Student: How does a binder grip a surface that mixes opposite charges, exposed leucines and bare backbone? My target is a helix-turn-helix domain-containing protein from Enterococcus cecorum.

The target sequence is: MDKKAIGERIRLIRLSKGMTLEEFGKLFNTSKGIISRWENGEGLPRPERLVRLSEISGKSVEYILYGK

The starting nanobody is: QVQLVESGGGLVQAGGSLRLSCAVSGRTSSIDILGWFRQAPGKEREFVAGILWSVGFSYVADSAKGRFTISRDNAKNSVYLQMDSLKPEDTALYYCAASLRRSYSTGRDPKEYGYWGQGTQVTVSS

Computed backbone of the complex, before any changes:
Amino acid sequence: MDKKAIGERIRLIRLSKGMTLEEFGKLFNTSKGIISRWENGEGLPRPERLVRLSEISGKSVEYILYGK
Amino acid sequence: QVQLVESGGGLVQAGGSLRLSCAVSGRTSSIDILGWFRQAPGKEREFVAGILWSVGFSYVADSAKGRFTISRDNAKNSVYLQMDSLKPEDTALYYCAASLRRSYSTGRDPKEYGYWGQGTQVTVSS
Repeated sequence: MDKKAIGERIRLIRLSKGMTLEEFGKLFNTSKGIISRWENGEGLPRPERLVRLSEISGKSVEYILYGK
Repeated sequence: QVQLVESGGGLVQAGGSLRLSCAVSGRTSSIDILGWFRQAPGKEREFVAGILWSVGFSYVADSAKGRFTISRDNAKNSVYLQMDSLKPEDTALYYCAASLRRSYSTGRDPKEYGYWGQGTQVTVSS
């Protein structure tokens, strides 16, 4: 799994919605620091967070993880 | 530092198409986002489209969605804004801008961008 590529796809989701890190974090009841770590490839969202990302973006979990 | 030079502006009839170019030079490997902004007379600069430099992913303003496409030519360090279905309200001075710092804000605020071109005029007649 390419954590940097996953991070950039998460960042694209946020930027496409026009949100700051803090605003985006509120969608997951988490801090902007956690979102920053995801976007920088420093950690992966847990499965429930991946499902939530998929729901809010309209992108599949497969796309978020693998770019397909 | 980074230098940005826009070109390709002009006069076009409503419904027409135009392709803007931004030639990027200098410390190009340091760019995080390369964006297009526009400013109509008497209005503030507004975000049009941006591209994540390292990966080529793009995002656009709602007003441009479905009509404008931003792309990058890796070989030439050039960024393009393809504008289709142009409307008179698209008339503005279009700027290319670069941010060299990773954006933790929206990626759409002009204050996030430290480097700017001088702009190219786009005029859409009815």

Tutor: It needs a suitable partner for each kind of chemistry. Every structure and outcome here comes from computation, with no binding experiment behind it. Numbering runs sequentially along each chain, without an antibody scheme.

The target offers a helix carrying E8, R9, R11, L12, R14, L15 and S16, a loop from G18 to T20, and nearby L21, E39 and N40. The nanobody's CDR1 and CDR2 meet the helix, while CDR3 also reaches the loop and beyond. Each mutant is compared with the parent sequence, meaning the best nanobody so far.

Student: Is the S105T+T106L mutant worse at binding than the parent sequence?

Tutor: Yes, it is predicted to be far worse. In the parent's CDR3, S105 makes a backbone hydrogen bond to the target's R14, and T106 rests against the target's G18 and M19. The mutant has no reliable pose. Both mutations add bulk and may crowd this close approach, but their effects cannot be separated.

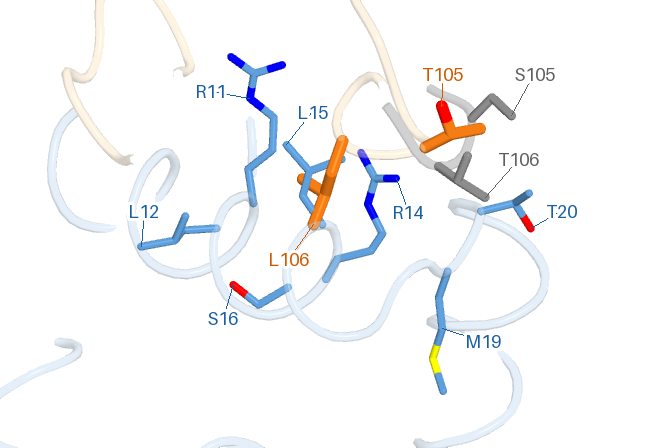
T106L and S105T are overlaid on the parent's pose near target R14, L15 and M19, with old side chains gray, new ones orange and target residues blue. Only one of the repeated predictions is pictured each time, with dashes for its possible hydrogen bonds; the discussion ignores those that don't recur across predictions.

Student: Would T106F count as affinity maturation?

Tutor: No, predicted affinity erodes sharply. Phenylalanine keeps the contacts with target G18 and M19 and adds T20, but the backbone hydrogen bond between nanobody Y104 and target L21 disappears. The ring may be nudging CDR3 out of register.

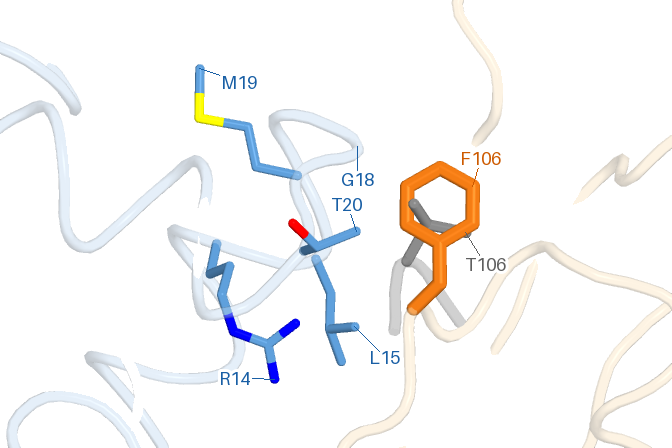
T106F is shown with target G18, M19 and T20.

Student: Summarise what D32S+R108P does to binding.

Tutor: Predicted binding is greatly reduced. The parent's D32, in CDR1, forms a salt bridge with target R11. Its R108, in CDR3, lies against target G18 and hydrogen-bonds to the backbone of L15 and S16. Serine lacks the charge and proline cannot donate those bonds, so either could explain why no dependable pose emerges.

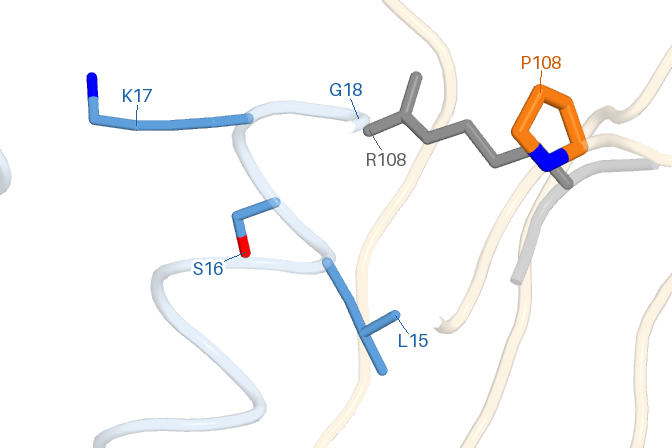
R108P is overlaid on the parent's pose beside target L15, S16, K17 and G18.

Student: True or false: Y104H makes the nanobody a weaker binder.

Tutor: False, it is predicted to be stronger, and this mutant becomes the parent sequence. Like tyrosine, the smaller histidine sits against target L21 and shares a backbone-to-backbone hydrogen bond with it. These unchanged contacts do not explain the gain.

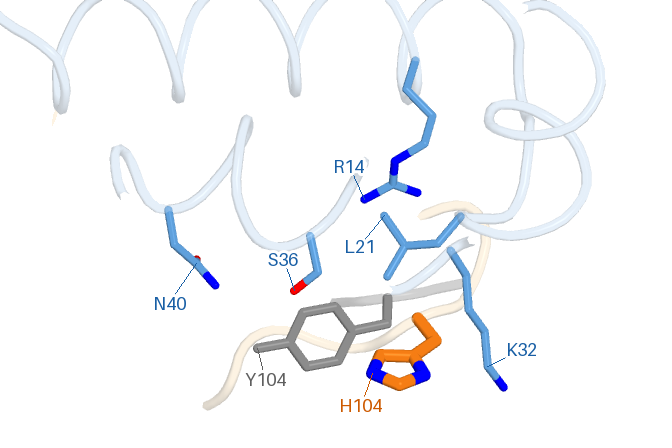
Y104H is shown with target R14, L21, K32, S36 and N40.

Student: What happens to binding with L52H+S58L?

Tutor: It likely drops a long way. In CDR2, L52 leans on target R11, whereas histidine hydrogen-bonds to E8 and R11 and touches L12. Position 58 loses its faint contact with target L12. Meanwhile, nanobody V55 and F57 both leave target E8, and F57 also leaves R9. The new hydrogen bonds seem to come at the price of a shifted CDR2.

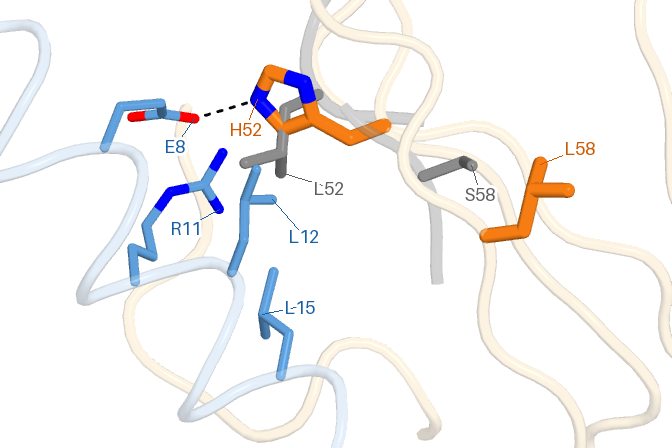
L52H and S58L are shown with target E8, R11, L12 and L15.

Student: Does R102D bind worse than the parent sequence?

Tutor: Yes, far worse in the prediction. R102 in CDR3 forms a salt bridge with target E8, hydrogen-bonds to N40 and the backbone of E39, and lies against R11 despite their like charges. Aspartate keeps no lasting contact, and nanobody H104 loses its hold on target L21 too. A short acid is presumably ill suited to a spot between two glutamates.

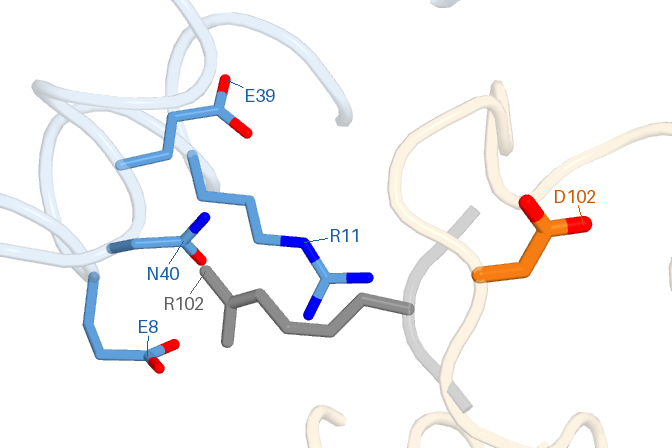
R102D is shown with target E8, R11, E39 and N40.

Student: Would D32E+F57L mature affinity?

Tutor: No, modelled affinity falls. Glutamate keeps the charge at 32 but loses the salt bridge to target R11, ending up near the like-charged E8. In CDR2, F57 spans target E8, R9 and L12, while leucine reaches only L12. Both the acid's length and the ring's breadth may matter.

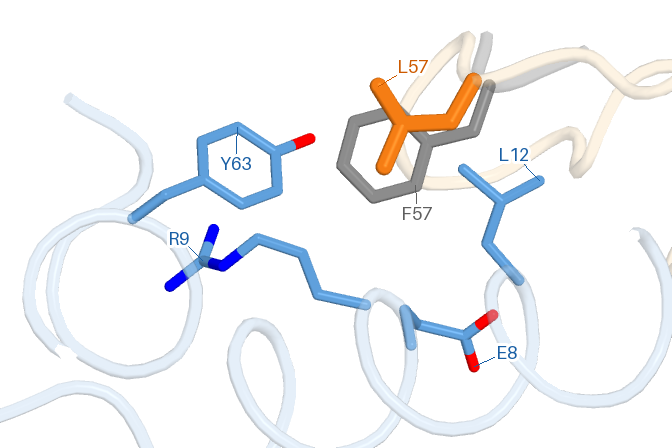
F57L is shown with target E8, R9, L12 and Y63.

Student: How would you sum up Y113D?

Tutor: Predicted binding is much reduced, and the mutant finds no trustworthy pose. Y113 in CDR3 has no steady contact with the target, so the interface offers no explanation. The tyrosine may support the shape of its own loop.

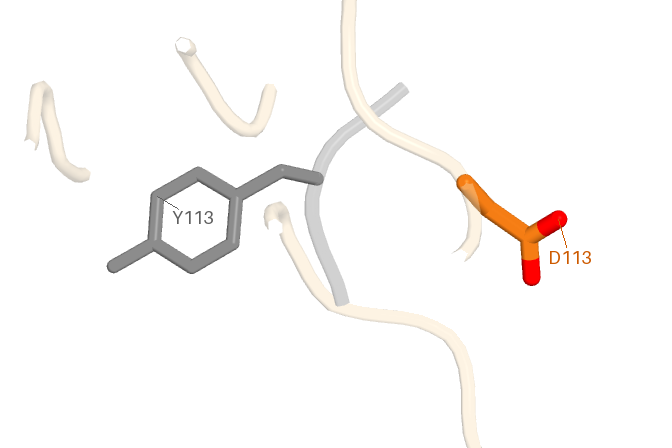
Y113D is overlaid on the parent's pose, with no target residue near enough to draw.

Student: True or false: D32G+T106K weakens binding.

Tutor: True, it is computed to be far weaker, with no reliable pose. Glycine removes the acid that pairs with target R11, and lysine puts a long, charged chain where threonine fits against target G18 and M19. Either could be responsible.

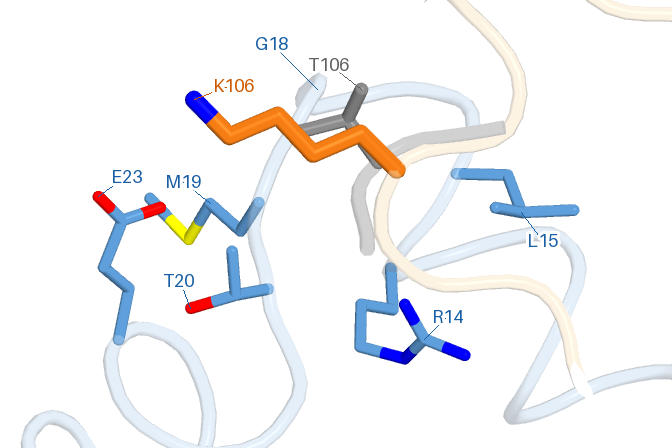
T106K is shown with target R14, G18, M19, T20 and E23.

Student: Where does binding go with L52Y+R102L?

Tutor: It likely goes steeply down, and the complex cannot be placed with confidence. Tyrosine needs more room than L52 does beside target R11. Leucine at 102 can supply neither the salt bridge to target E8 nor the hydrogen bonds to E39 and N40. That fits the R102D result, though the tyrosine may contribute too.

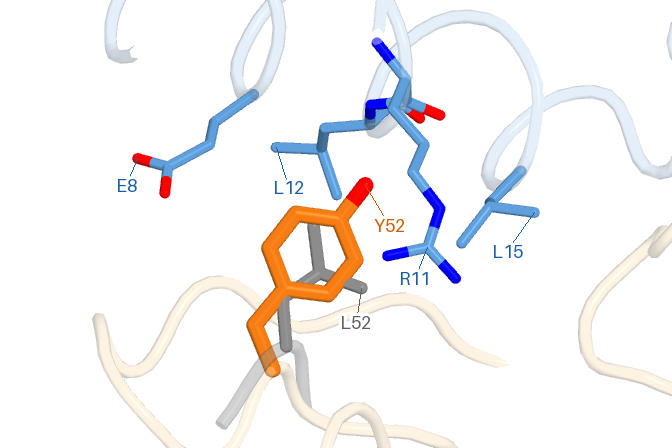
L52Y is shown with target E8, R11, L12 and L15.

Student: Is H104N+R108P a poorer binder than the parent sequence?

Tutor: Yes, it is predicted to be much poorer. Asparagine still touches target L21, but the backbone hydrogen bond is gone. Proline still touches target G18, but the bonds to the backbone of L15 and S16 vanish. Nanobody Y59 also loses contact with target S16. This suggests that touching the target is no substitute for bonding to its backbone.

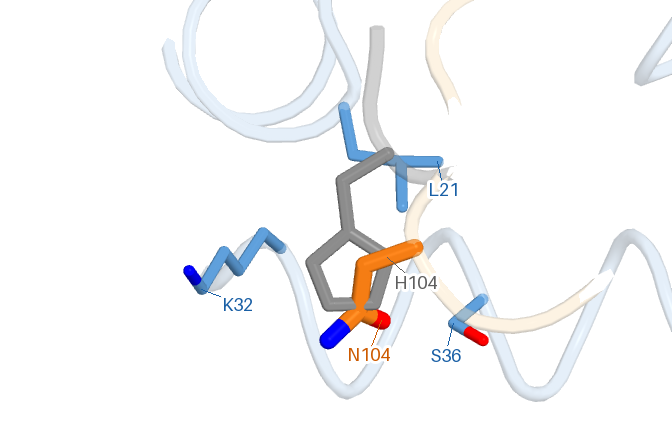
H104N is shown with target L21, K32 and S36.

Student: Is D32N+F57I an affinity-maturing change?

Tutor: No, expected affinity erodes badly, and no convincing pose appears. Asparagine resembles aspartate in shape but has no charge to offer target R11. Isoleucine stays hydrophobic but lacks the flat face that covers target E8, R9 and L12. The two losses cannot be told apart here.

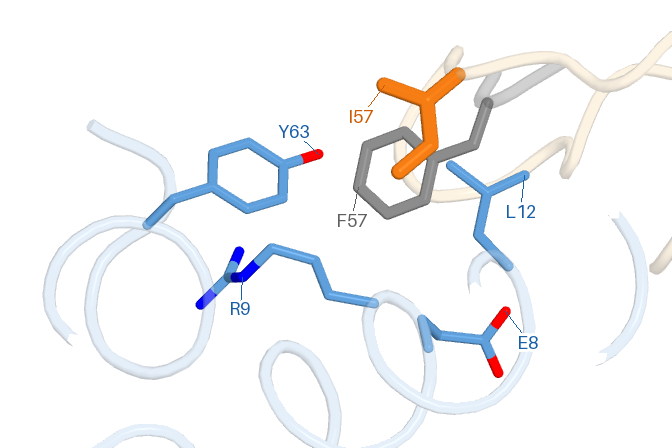
F57I is shown with target E8, R9, L12 and Y63.

Student: Summarise the consequence of D32G+F57L.

Tutor: Modelled binding is strongly reduced. Glycine gives up the bridge to target R11, and leucine again touches only L12. Nanobody R102 also loses its contacts with target E8 and R11. D32E+F57L shares the leucine and suffers less, which hints that an acid at 32 helps even when imperfectly placed.

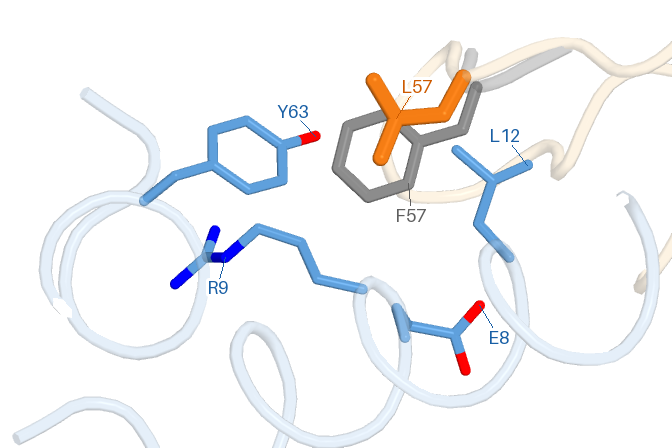
F57L is shown with target E8, R9, L12 and Y63.

Student: True or false: S54G+F57Y makes a weaker binder.

Tutor: False, the prediction is stronger binding, and this becomes the parent sequence. Tyrosine preserves the ring's contacts with target E8, R9 and L12 and adds a hydrogen bond to R9. Glycine at 54, also in CDR2, gives up only a glancing contact with target E8. The new bond is a plausible reason, but glycine could also help by easing the loop's geometry.

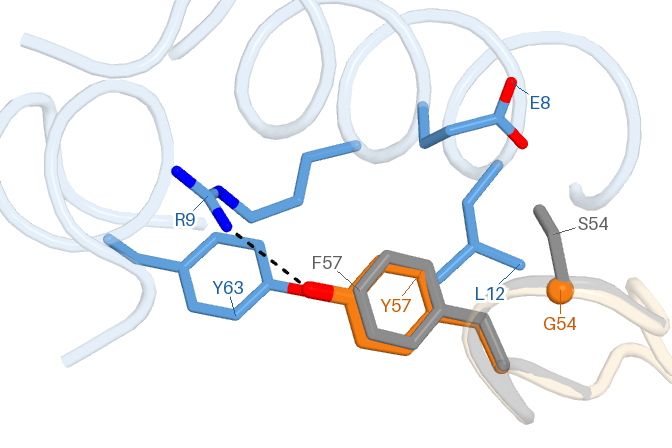
F57Y and S54G are shown with target E8, R9, L12 and Y63.

Student: What happens with Y59N+T106S?

Tutor: Binding likely falls a great deal. Y59 in CDR2 covers target L12, L15 and S16, while asparagine retains only S16. Serine at 106 keeps target G18 but loses M19, perhaps for want of threonine's methyl group. Nanobody L52 also slips off target R11, and Y57 off E8. Both mutations remove nonpolar surface, which may loosen the fit.

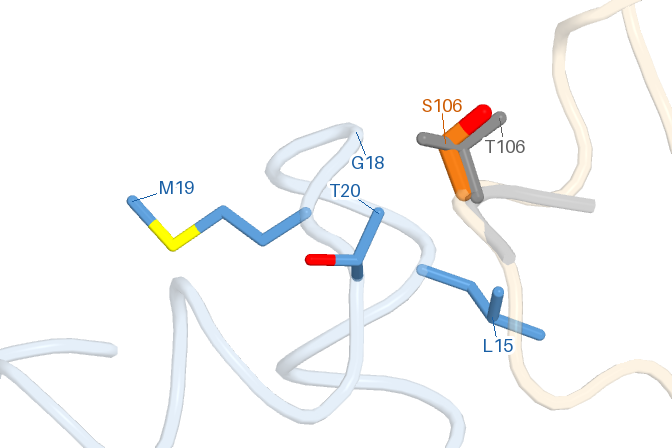
T106S is shown with target L15, G18, M19 and T20.

Student: Is T106W worse than the parent sequence?

Tutor: Yes, far worse by prediction, with no dependable pose. Tryptophan replaces a compact residue against target G18 and M19 with a double ring. Together with T106F, this suggests that the loop tolerates little bulk here.

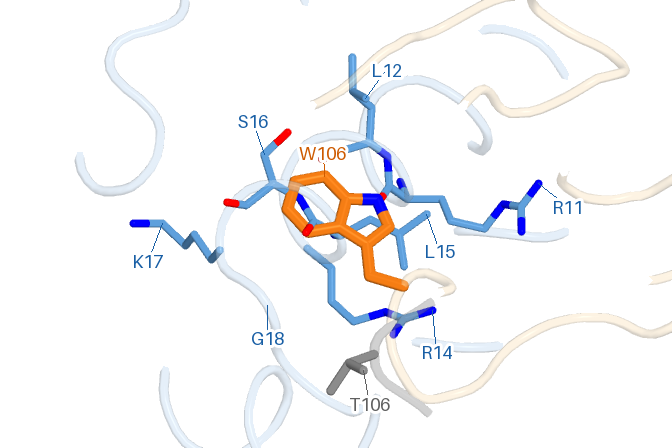
T106W is overlaid on the parent's pose near target R14, L15, K17 and G18.

Student: Would Y57F+T106K improve affinity?

Tutor: No, computed affinity drops sharply. Phenylalanine keeps the ring contacts but loses the hydrogen bond to target R9. Lysine touches target G18, M19 and T20, just as F106 does in another much weaker prediction. I suspect the lysine, since F57 serves in earlier parents, but this pair does not isolate it.

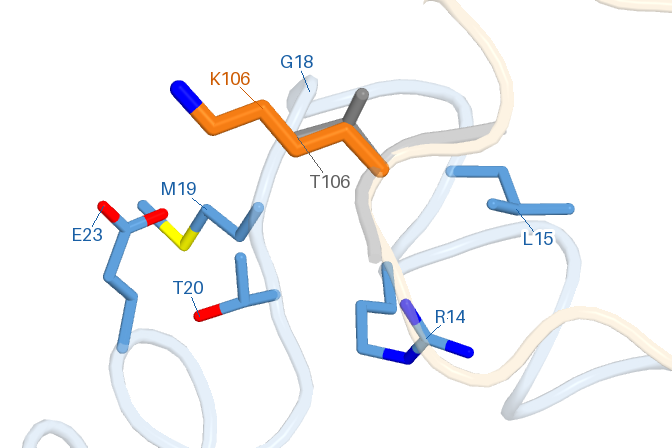
T106K is shown with target R14, G18, M19, T20 and E23.

Student: Sum up the effect of L52Q+Y59A.

Tutor: Predicted binding is heavily reduced, and the pose is uncertain. Glutamine makes the residue beside target R11 polar, and alanine removes the ring over target L12, L15 and S16. Both probably weaken the hydrophobic contact between CDR2 and the helix.

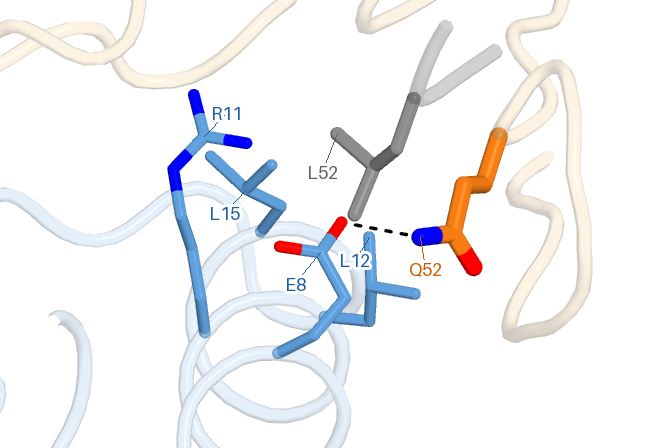
L52Q is shown with target E8, R11, L12 and L15.

Student: True or false: Y59D weakens binding.

Tutor: True, it is predicted to be far weaker, again without a reliable pose. This time position 59 changes alone. Aspartate puts a charge where a ring covers target L12 and L15, and asparagine and alanine lack that broad surface too. The leucines appear to need a large, mostly nonpolar partner.

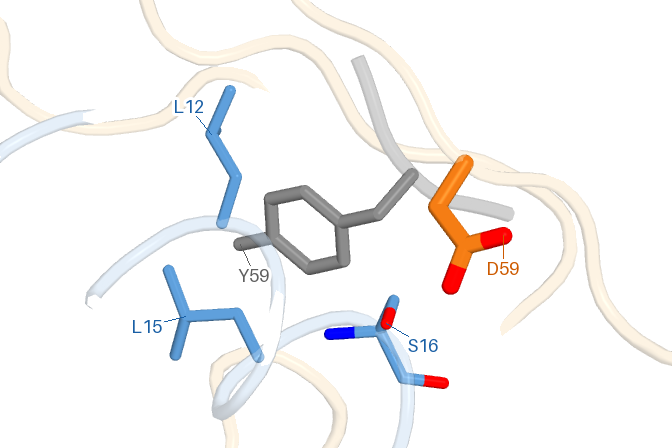
Y59D is shown with target L12, L15 and S16.

Student: Which design comes out best overall?

Tutor: The one carrying S54G+F57Y+Y104H. It has a confidently modelled interface and is predicted to bind better than the starting nanobody.

Its sequence is: QVQLVESGGGLVQAGGSLRLSCAVSGRTSSIDILGWFRQAPGKEREFVAGILWGVGYSYVADSAKGRFTISRDNAKNSVYLQMDSLKPEDTALYYCAASLRRSHSTGRDPKEYGYWGQGTQVTVSS

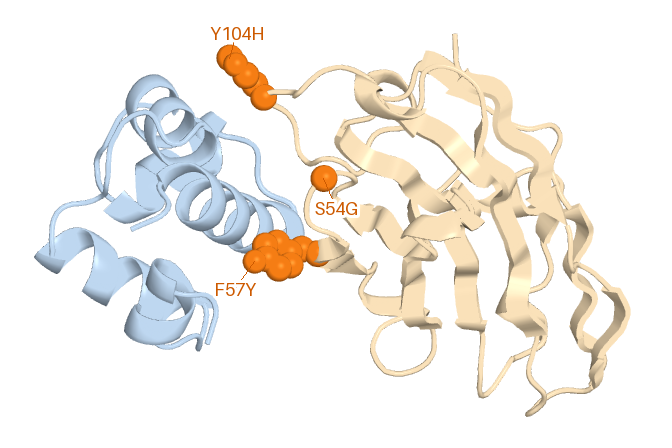
The final complex shows the target in pale blue and the nanobody in pale orange, with side chains that differ from the start as orange spheres.

Student: So what does this target want from a binder?

Tutor: Along the helix, the predictions favor aromatic cover: Y59 over target L12 and L15, and Y57 across E8, R9 and L12 with a hydrogen bond to R9, accompanied by G54. Nanobody L52 and V55 add nonpolar contact with target R11 and E8. For the charges, they favor a short acid, D32, facing target R11, and a long base, R102, reaching E8, E39 and N40.

Around the target's loop, they favor backbone hydrogen bonds and a close fit: H104 against L21, S105 bonded to R14, compact T106 on G18 and M19, and R108 bonded to the backbone of L15 and S16. Support for positions 32, 52, 57, 105 and 108 is less direct, because they change only in pairs, and V55 is untested.

The predictions argue against bulk at 106, an acid at 59, 102 or 113, losing the ring at 57 or 59, and proline at 108. They also disfavor extra contacts that come at the expense of the existing salt bridges, ring contacts and backbone bonds.